Biochemist: The target is a YwqG family protein from Cyanophyceae.

Target sequence: MNYKPYIPIPPELEPYRDRIEATIRPFIEITIENNDQVDWWQSKFGGLPYLPKGFDYPKSSEGDYLFFIAQINFAEVPLLEGFPNQGIVQFYISYEFPYGLNYKNQTDQSGFRVLYFEKPDLNIKNIIRNFDFLPKTETNIIDGCCSLNFTQKYAPISYSGINEIVANDYFDLLDTNEGIFDEYIKLSYSCRSKIGGYPDFVRTELIYTVHLEEKTTEFLRNAIEQDPEILLFQMASESNDVLSINWIYSVCNFRILKDDLKKLDFSDIIYDWEY

Starting minibinder: MGLMDKVRELAKKEEPTPEDVEEVAEAFVDEYGDDLSSVFDSDDQVAQFRFHQIMGDIYDELKKTYPIEKAAELNKDIVEAILDKLFEYALENQ

In silico complex, binder last:
């Protein structure tokens, strides 16, 4: 059951308070730590993935090794309705632009991969620990490795989603008043790394996926009609002393249907990145 | 002439040139250089959001004319040119 805490809505937005408050969702804010000493099973950005011994390291449909960007160990994550409380989900992309994004079918995992290990093997002898077979290639997206901190927060719908819920005059007010716009961006935790809540910058990808392959169109159509999409993971551009992430000063996100997440079925994830 | 007018003029061409891209980047810096040069600060997530919102508006305009793959590659060229000029602007105003 969703908790809807009182949030400090700017006075100019009072006419829209009820609509804004109706969109409040719990989510998990992900913050990067200045700590690159990260265990095999621990949540991390960058570094090397947990893989059980004998598991084939993910490759693109062209046979190229994919680049690991993140893993989330749900045992470390505060409980969030609809999400598992155990297991490791992992995200891999292609090394070269457009980094695994298929503009015609954004659920096509031929150039990116999402893996899930529900019950990871905790015996160090049963995991892959040598990755010398991977290329020594650098990517432009991420450099370094760090541990993560997870905090449950609450936020209303992102600015990019407002057009779908509130009147255009509300949207025009945000565009013409810099102070209110800045306050709303902060209030909505926009451009932050997170699990759940609302994705940023999705509107453009949704607009042009209508004329893409039928699978992508049907996926989005079902999400609109039956159940909302869940933001599985969003990774923001940010850096600290041990990690640099640059989605060209934007975010990437991975979205999943609620019913697929309940089944722990990660085969139909929407990967989205726009710059 | 503002940024979006330059984008619309670029979009009238079947094959925009690198010079066309540079004119869009110059228009961006003329209009937003003071406000958005802080996009390079990883802690300024408001500037990053504003920057990307504008990049999305450019991309939406390109998609009206070009197939999605070409629009995406052209948007990449424009974003890179904008970031190069914005970075130079930020250095000159330190």
């Amino acid at each position: 059951m969703n908790y809807k805490p009182y949030i400090p809505i700017p006075p100019e937005l009072e006419p829209y308070r009820d609509r804004i408050e109706a969109t409040i969702r719990p989510f998990i804010e992900i913050t990067i730590e200045n700590n690159d000493q990260v265990d095999w099973w621990q949540s991390k950005f960058g570094g090397l993935p947990y893989l059980p011994k004998g598991f084939d390291y993910p490759k693109s449909s062209e046979g190229d090794y994919l680049f690991f960007i993140a893993q989330i160990n749900f045992a470390e994550v505060p409980l969030l309705e609809g999400f598992p409380n155990q297991g490791i989900v992992q995200f891999y992309i292609s090394y070269e632009f457009p980094y695994g994004l298929n503009y015609k079918n954004q659920t096509d995992q031929s150039g990116f991969r999402v893996l899930y290990f529900e019950k990871p093997d905790l015996n160090i002898k049963n995991i892959i620990r040598n990755f010398d077979f991977l290329p020594k290639t650098e990517t432009n997206i991420i450099d370094g490795c760090c541990s993560l901190n997870f905090t449950q927060k609450y936020a209303p719908i992102s600015y990019s989603g407002i057009n779908e819920i509130v009147a255009n005059d509300y949207f025009d007010l945000l565009d013409t008043n810099e102070g209110i716009f800045d306050e709303y961006i902060k209030l909505s935790y926009s451009c932050r790394s997170k699990i759940g809540g609302y994705p940023d910058f999705v509107r453009t990808e949704l607009i042009y996926t209508v004329h893409l392959e039928e699978k992508t169109t049907e996926f989005l159509r079902n999400a609109i009609e039956q159940d909302p999409e869940i933001l599985l993971f969003q990774m923001a551009s940010e850096s600290n002393d041990v990690l640099s992430i640059n989605w060209i000063y934007s975010v990437c996100n991975f979205r999943i249907l609620k019913d697929d997440l309940k089944k722990l079925d990660f085969s139909d994830i929407i990967y989205d990145w726009e710059y | 002439m503002g940024l979006m007018d330059k984008v619309r003029e670029l979009a009238k061409k079947e094959e925009p040139t690198p010079e066309d891209v540079e004119e869009v980047a110059e228009a961006f810096v003329d209009e937003y250089g003071d406000d958005l040069s802080s996009v390079f600060d990883s802690d300024d997530q408001v500037a990053q959001f504003r920057f990307h919102q504008i990049m999305g508006d450019i991309y939406d305009e390109l998609k009206k004319t070009y197939p999605i793959e070409k629009a995406a590659e052209l948007n990449k060229d424009i974003v890179e040119a904008i970031l190069d000029k914005l970075f130079e602007y930020a250095l000159e105003n330190q």

All structures and binding effects here are computed, and none is measured.

What does Phe49Gln, in the binder's third helix, do?

Structural biologist: It ranks worse. Phe49 sits among the target's Tyr159, Phe181, Ile185 and Phe201. Glutamine loses Phe181, and its polar amide probably suits this hydrophobic patch poorly.

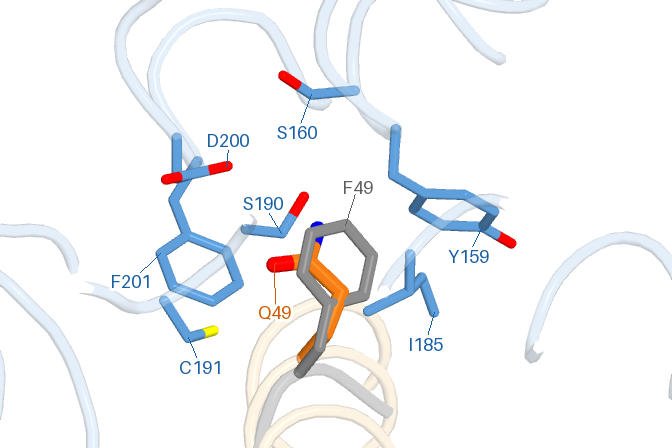
Phe49Gln near the target's Tyr159, Ile185 and Phe201, with the old side chain gray, the new orange and target residues blue. Each close-up shows one of several predicted models, with close polar atoms joined by dashes; only those that persist from model to model count as bonds in the text.

Biochemist: And Phe49Ile?

Structural biologist: It ranks about the same, so the template stays. Isoleucine keeps those hydrophobic partners, including Phe181, suggesting that nonpolar character matters more than an aromatic ring.

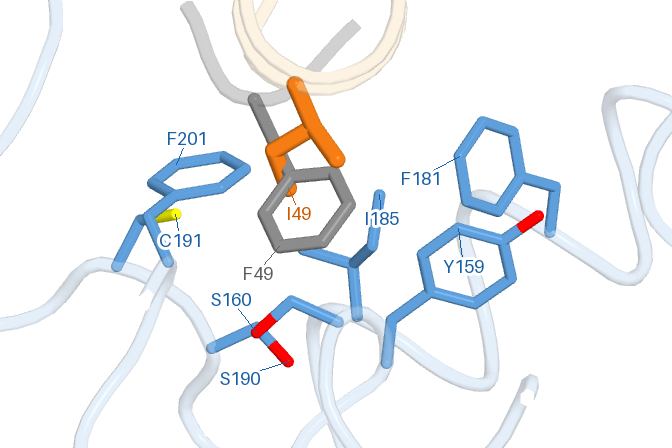
Phe49Ile with the target's Tyr159, Phe181 and Ile185.

Biochemist: What about Phe40Tyr/Lys76Glu, in the second and fourth helices?

Structural biologist: This variant is predicted to bind far worse. Position 40 still meets the target's Tyr249, and 76 its Phe97 and Tyr275. A carboxylate may be unwelcome beside those rings, but the unchanged contacts don't explain the drop.

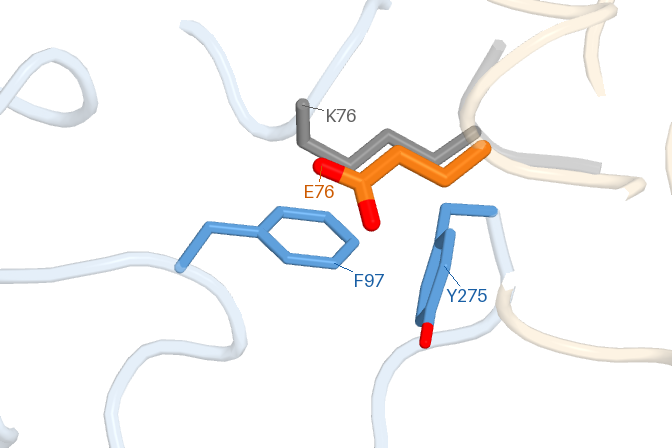
Lys76Glu with the target's Phe97 and Tyr275.

Biochemist: His52Tyr/Ile68Thr, in the third and fourth helices?

Structural biologist: It ranks far worse. His52 lay against the target's Phe201, Ser250 and Tyr275, and Ile68 against Tyr103. The variant can't be placed reliably on the target, so crowding by the larger tyrosine is only a guess.

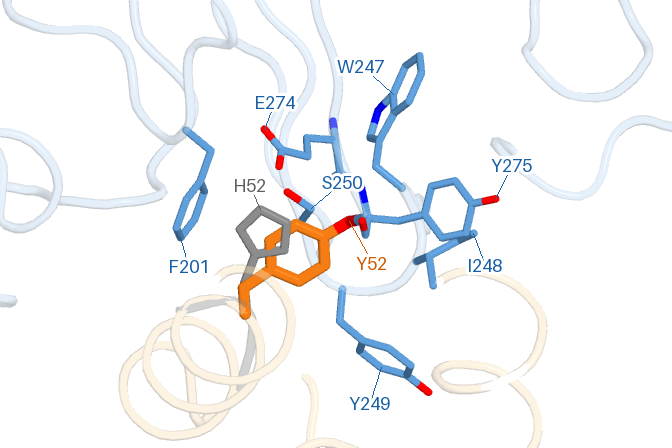
His52Tyr near the target's Phe201, Ser250 and Tyr275.

Biochemist: How does Ile68Tyr fare?

Structural biologist: It is predicted to destabilize the complex. Both side chains touch the target's Tyr103, so the bigger ring finds no new partner, and the contacts leave the loss unexplained.

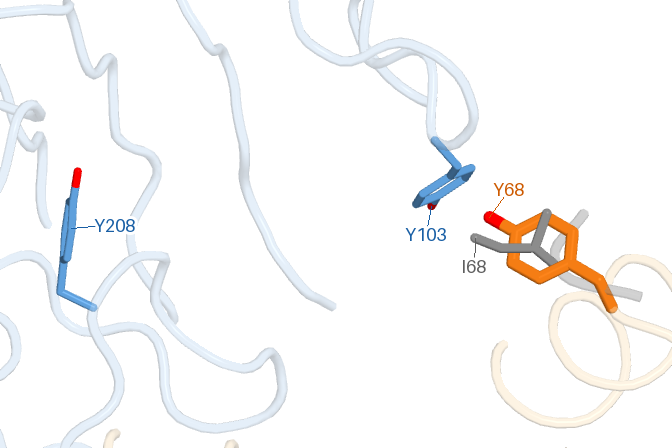
Ile68Tyr beside the target's Tyr103.

Biochemist: And next door, Glu69Tyr?

Structural biologist: Predicted binding is far worse. Glu69 formed a salt bridge with the target's Lys104. Tyrosine rests against Lys104 and Tyr103, which apparently can't make up for the lost charge pairing.

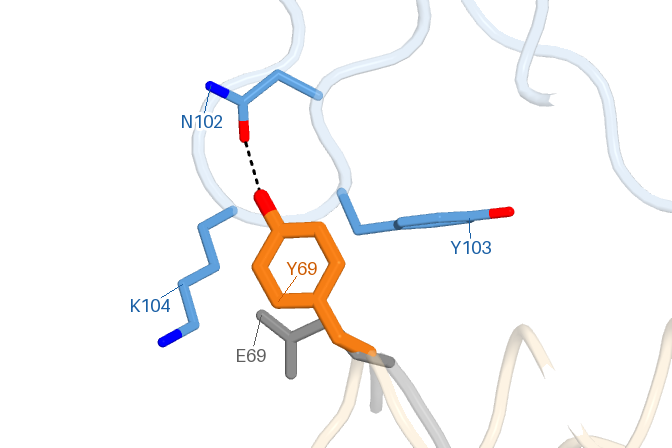
Glu69Tyr with the target's Tyr103 and Lys104.

Biochemist: What happens with Arg50Phe/Lys63Glu, both in the third helix?

Structural biologist: The ranking hardly moves, and the template stays. Arg50 formed salt bridges with the target's Glu178 and Asp182, whereas phenylalanine only grazes Leu174. Position 63 has no steady partner either way. The binder shifts, and new contacts with the target's Val202, Ile248 and Tyr249 may compensate.

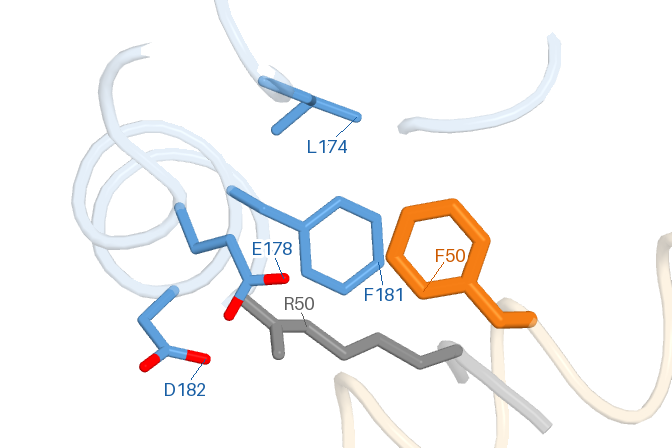
Arg50Phe near the target's Leu174, Glu178 and Asp182.

Biochemist: Phe49Met/Glu69Ile?

Structural biologist: That ranks far worse. Methionine keeps most of the hydrophobic patch but loses the target's Phe181, and isoleucine gives up the salt bridge to Lys104. Either could contribute, though losing Glu69 was already costly on its own.

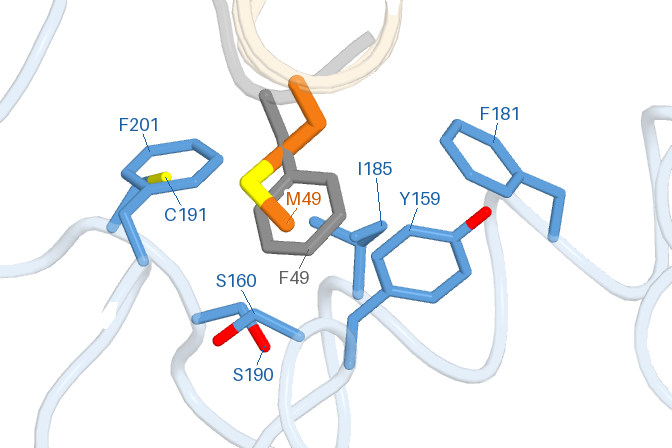
Phe49Met with the target's Tyr159, Phe181 and Ile185.

Biochemist: What about Tyr59Ser/Glu69Val, spanning the third and fourth helices?

Structural biologist: It is predicted to bind worse. Tyr59 leaned on the target's Glu274, while little serine just brushes Tyr275. Valine has no lasting contact, so the bridge to Lys104 disappears again. Both losses may count.

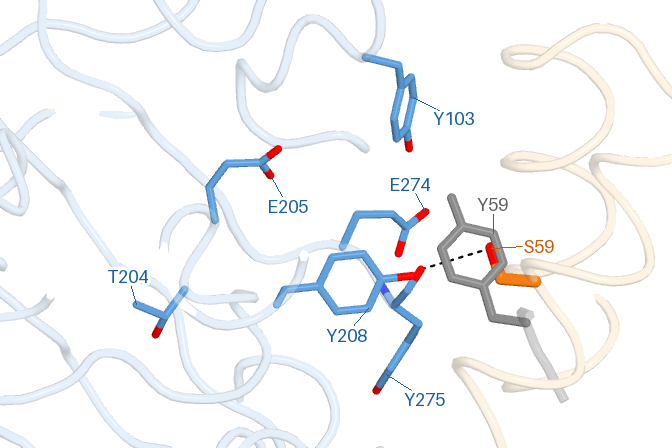
Tyr59Ser near the target's Glu274 and Tyr275.

Biochemist: And Tyr59Trp/Lys76Tyr?

Structural biologist: The pair is predicted to stabilize the complex and becomes the template. Position 59 trades the target's Glu274 for Tyr103. Tyr76 keeps Phe97 and Tyr275 and adds Ile248. Broad rings plausibly suit these aromatic loops, though the credit can't be divided.

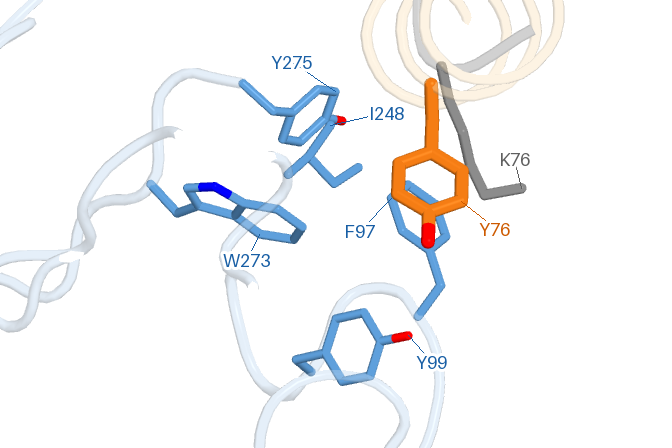
Lys76Tyr with the target's Phe97, Ile248 and Tyr275.

Biochemist: What does Ala72Asp do in the fourth helix?

Structural biologist: It ranks far worse. Ala72 touched the target's Tyr103, with a backbone hydrogen bond to Tyr275. Aspartate adds hydrogen bonds to both, but the binder's Phe49 loses the target's Phe181 and Phe201. Burying a charge among rings probably costs more than the bonds repay.

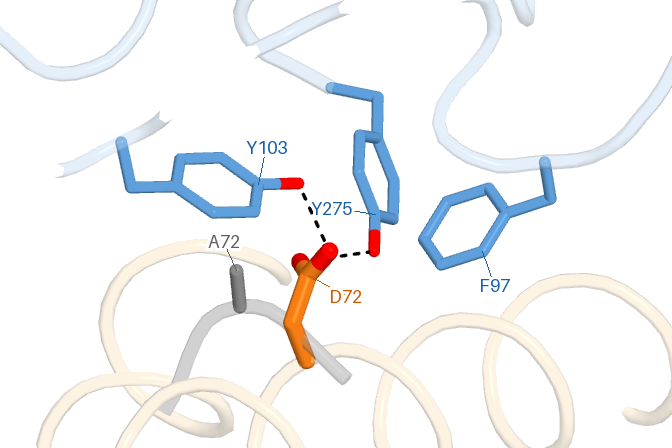
Ala72Asp among the target's Phe97, Tyr103 and Tyr275.

Biochemist: Asp57Trp/Tyr76Val?

Structural biologist: Predicted binding is worse. Position 57, in the third helix, makes no steady contact before or after. Valine keeps the target's Phe97 and Tyr275 but no longer reaches Ile248, so it may be too short.

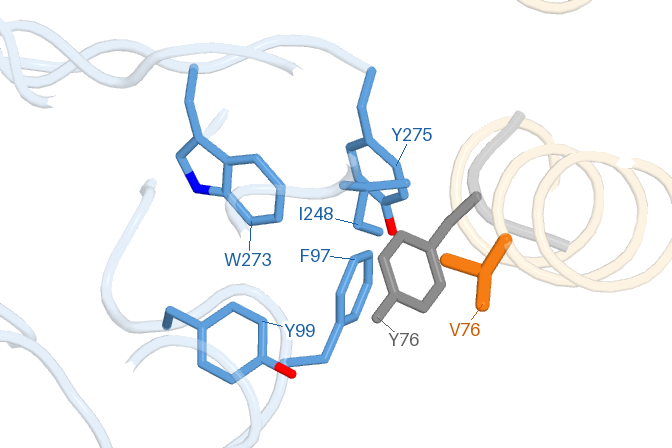
Tyr76Val near the target's Phe97, Ile248 and Tyr275.

Biochemist: How about His52Glu/Trp59Val?

Structural biologist: It is predicted to destabilize the complex greatly. In this template, His52 hydrogen-bonds to the target's backbone at Ile248 and Tyr249. Glutamate loses those bonds and sits near the target's Glu274, where repulsion is likely. Valine, which swaps Tyr103 for Tyr275, may share the blame.

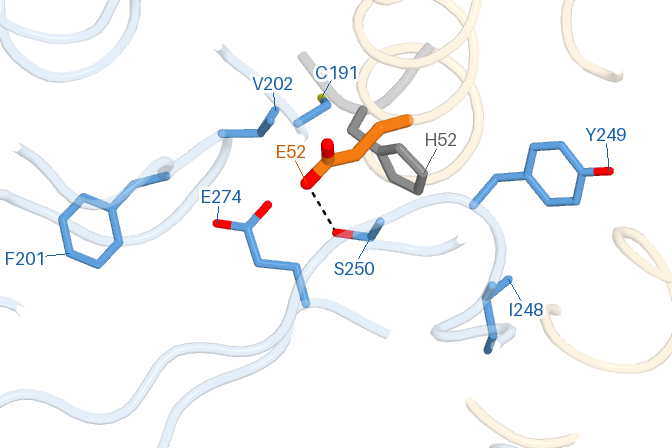
His52Glu near the target's Ile248, Tyr249 and Glu274.

Biochemist: And Glu73Arg, in the fourth helix?

Structural biologist: It ranks better and joins the template. Glutamate only skimmed the target's Phe97, while arginine lies against it. A cation–π interaction could explain the gain, although contacts elsewhere also rearrange.

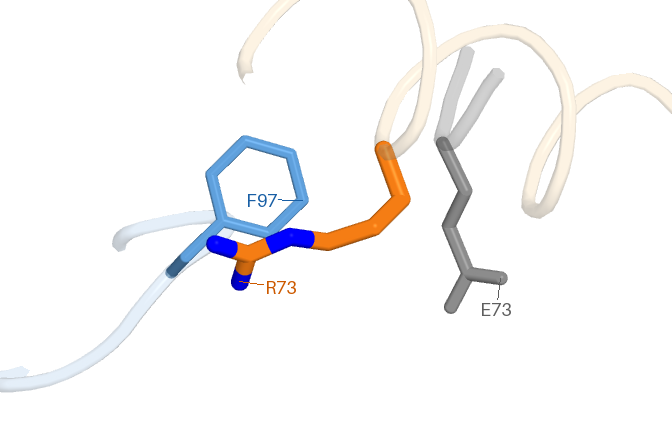
Glu73Arg beside the target's Phe97.

Biochemist: Ser37Ala/Tyr76His?

Structural biologist: This one ranks far worse. Position 37, in the second helix, has no stable partner either way. His76 keeps the target's Phe97 and hydrogen-bonds to Tyr275, but loses Ile248 and Trp273, which tyrosine reaches in this template. The smaller, more polar ring probably covers too little.

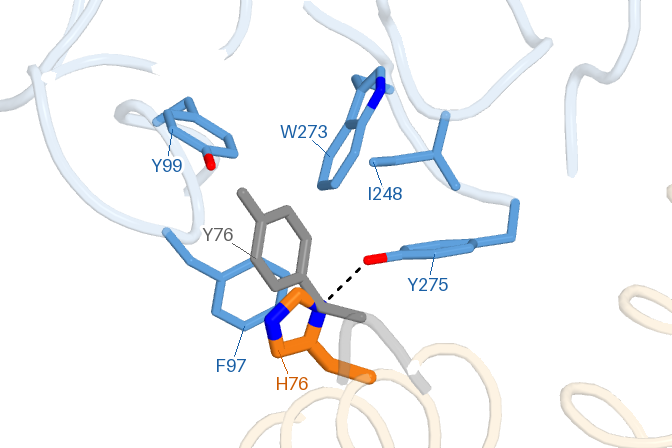
Tyr76His with the target's Phe97, Ile248, Trp273 and Tyr275.

Biochemist: What about His52Leu/Gln53Arg, in the third helix?

Structural biologist: It is predicted to bind better, and both mutations enter the template. Leucine gives up a hydrogen bond to the backbone of the target's Tyr249 but nestles against Tyr249, Ser250 and Tyr275. Position 53 leaves Val202 to form salt bridges with Asp172 and Asp175. Either nonpolar fit or charge pairing could drive the gain.

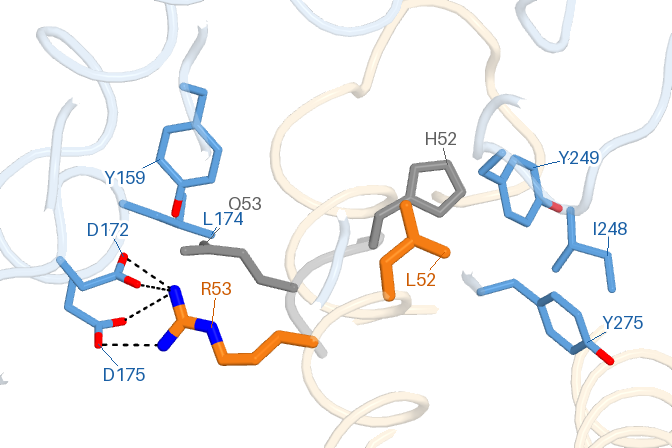
His52Leu/Gln53Arg with the target's Asp172, Asp175, Tyr249 and Tyr275.

Biochemist: And Gln45Ser/Ala72Gly, in the third and fourth helices?

Structural biologist: It ranks worse, so the template stands. Serine loses the target's Ile185 and scarcely reaches Phe181 and Asp182. Glycine makes a backbone hydrogen bond to Tyr275 but loses Tyr103, and may loosen the helix.

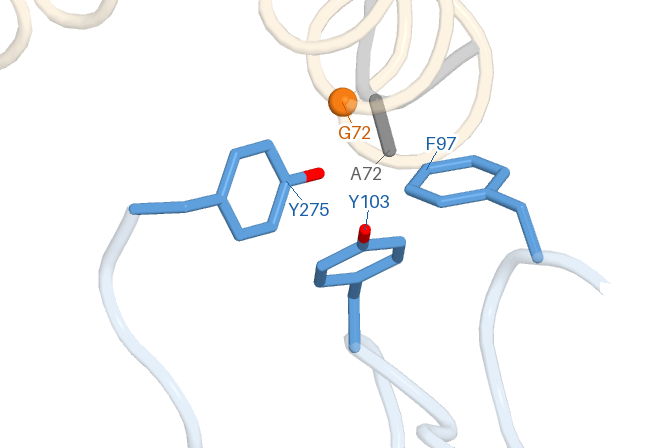
Ala72Gly near the target's Tyr103 and Tyr275.

Biochemist: Which design is best overall?

Structural biologist: The one carrying His52Leu/Gln53Arg/Tyr59Trp/Glu73Arg/Lys76Tyr. It ranks far better than the start, and its interface is predicted with confidence.

Its sequence: MGLMDKVRELAKKEEPTPEDVEEVAEAFVDEYGDDLSSVFDSDDQVAQFRFLRIMGDIWDELKKTYPIEKAARLNYDIVEAILDKLFEYALENQ

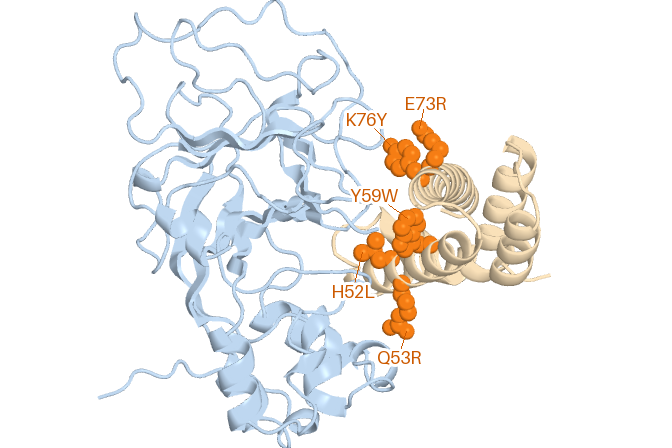
The final complex, with the target pale blue, the binder pale orange and side chains that differ from the start as orange spheres.

Biochemist: So what does this target want from a binder?

Structural biologist: The predictions favor nonpolar contact edged by complementary charges, mainly from the binder's third and fourth helices. Position 49 suits phenylalanine or isoleucine against the target's Tyr159, Phe181 and Ile185. Along the target's aromatic loops, they favor alanine at 72 by Tyr103, arginine at 73 by Phe97, and tyrosine at 76 among Phe97, Tyr99 and Tyr275. Isoleucine at 68 and glutamate at 69 are worth keeping near Lys104, though the final model shows Glu69 touching it without a salt bridge.

With support only from paired mutations, they also favor leucine at 52, arginine at 53 facing the target's Asp172 and Asp175, and tryptophan at 59, which ends up against its Arg203.

They disfavor glutamine at 49, tyrosine at 68 or 69, and aspartate at 72. Less certainly, avoid glutamate at 52 or 76 and smaller residues at 76. Extra hydrogen bonds don't guarantee better predicted binding when nonpolar contacts are lost.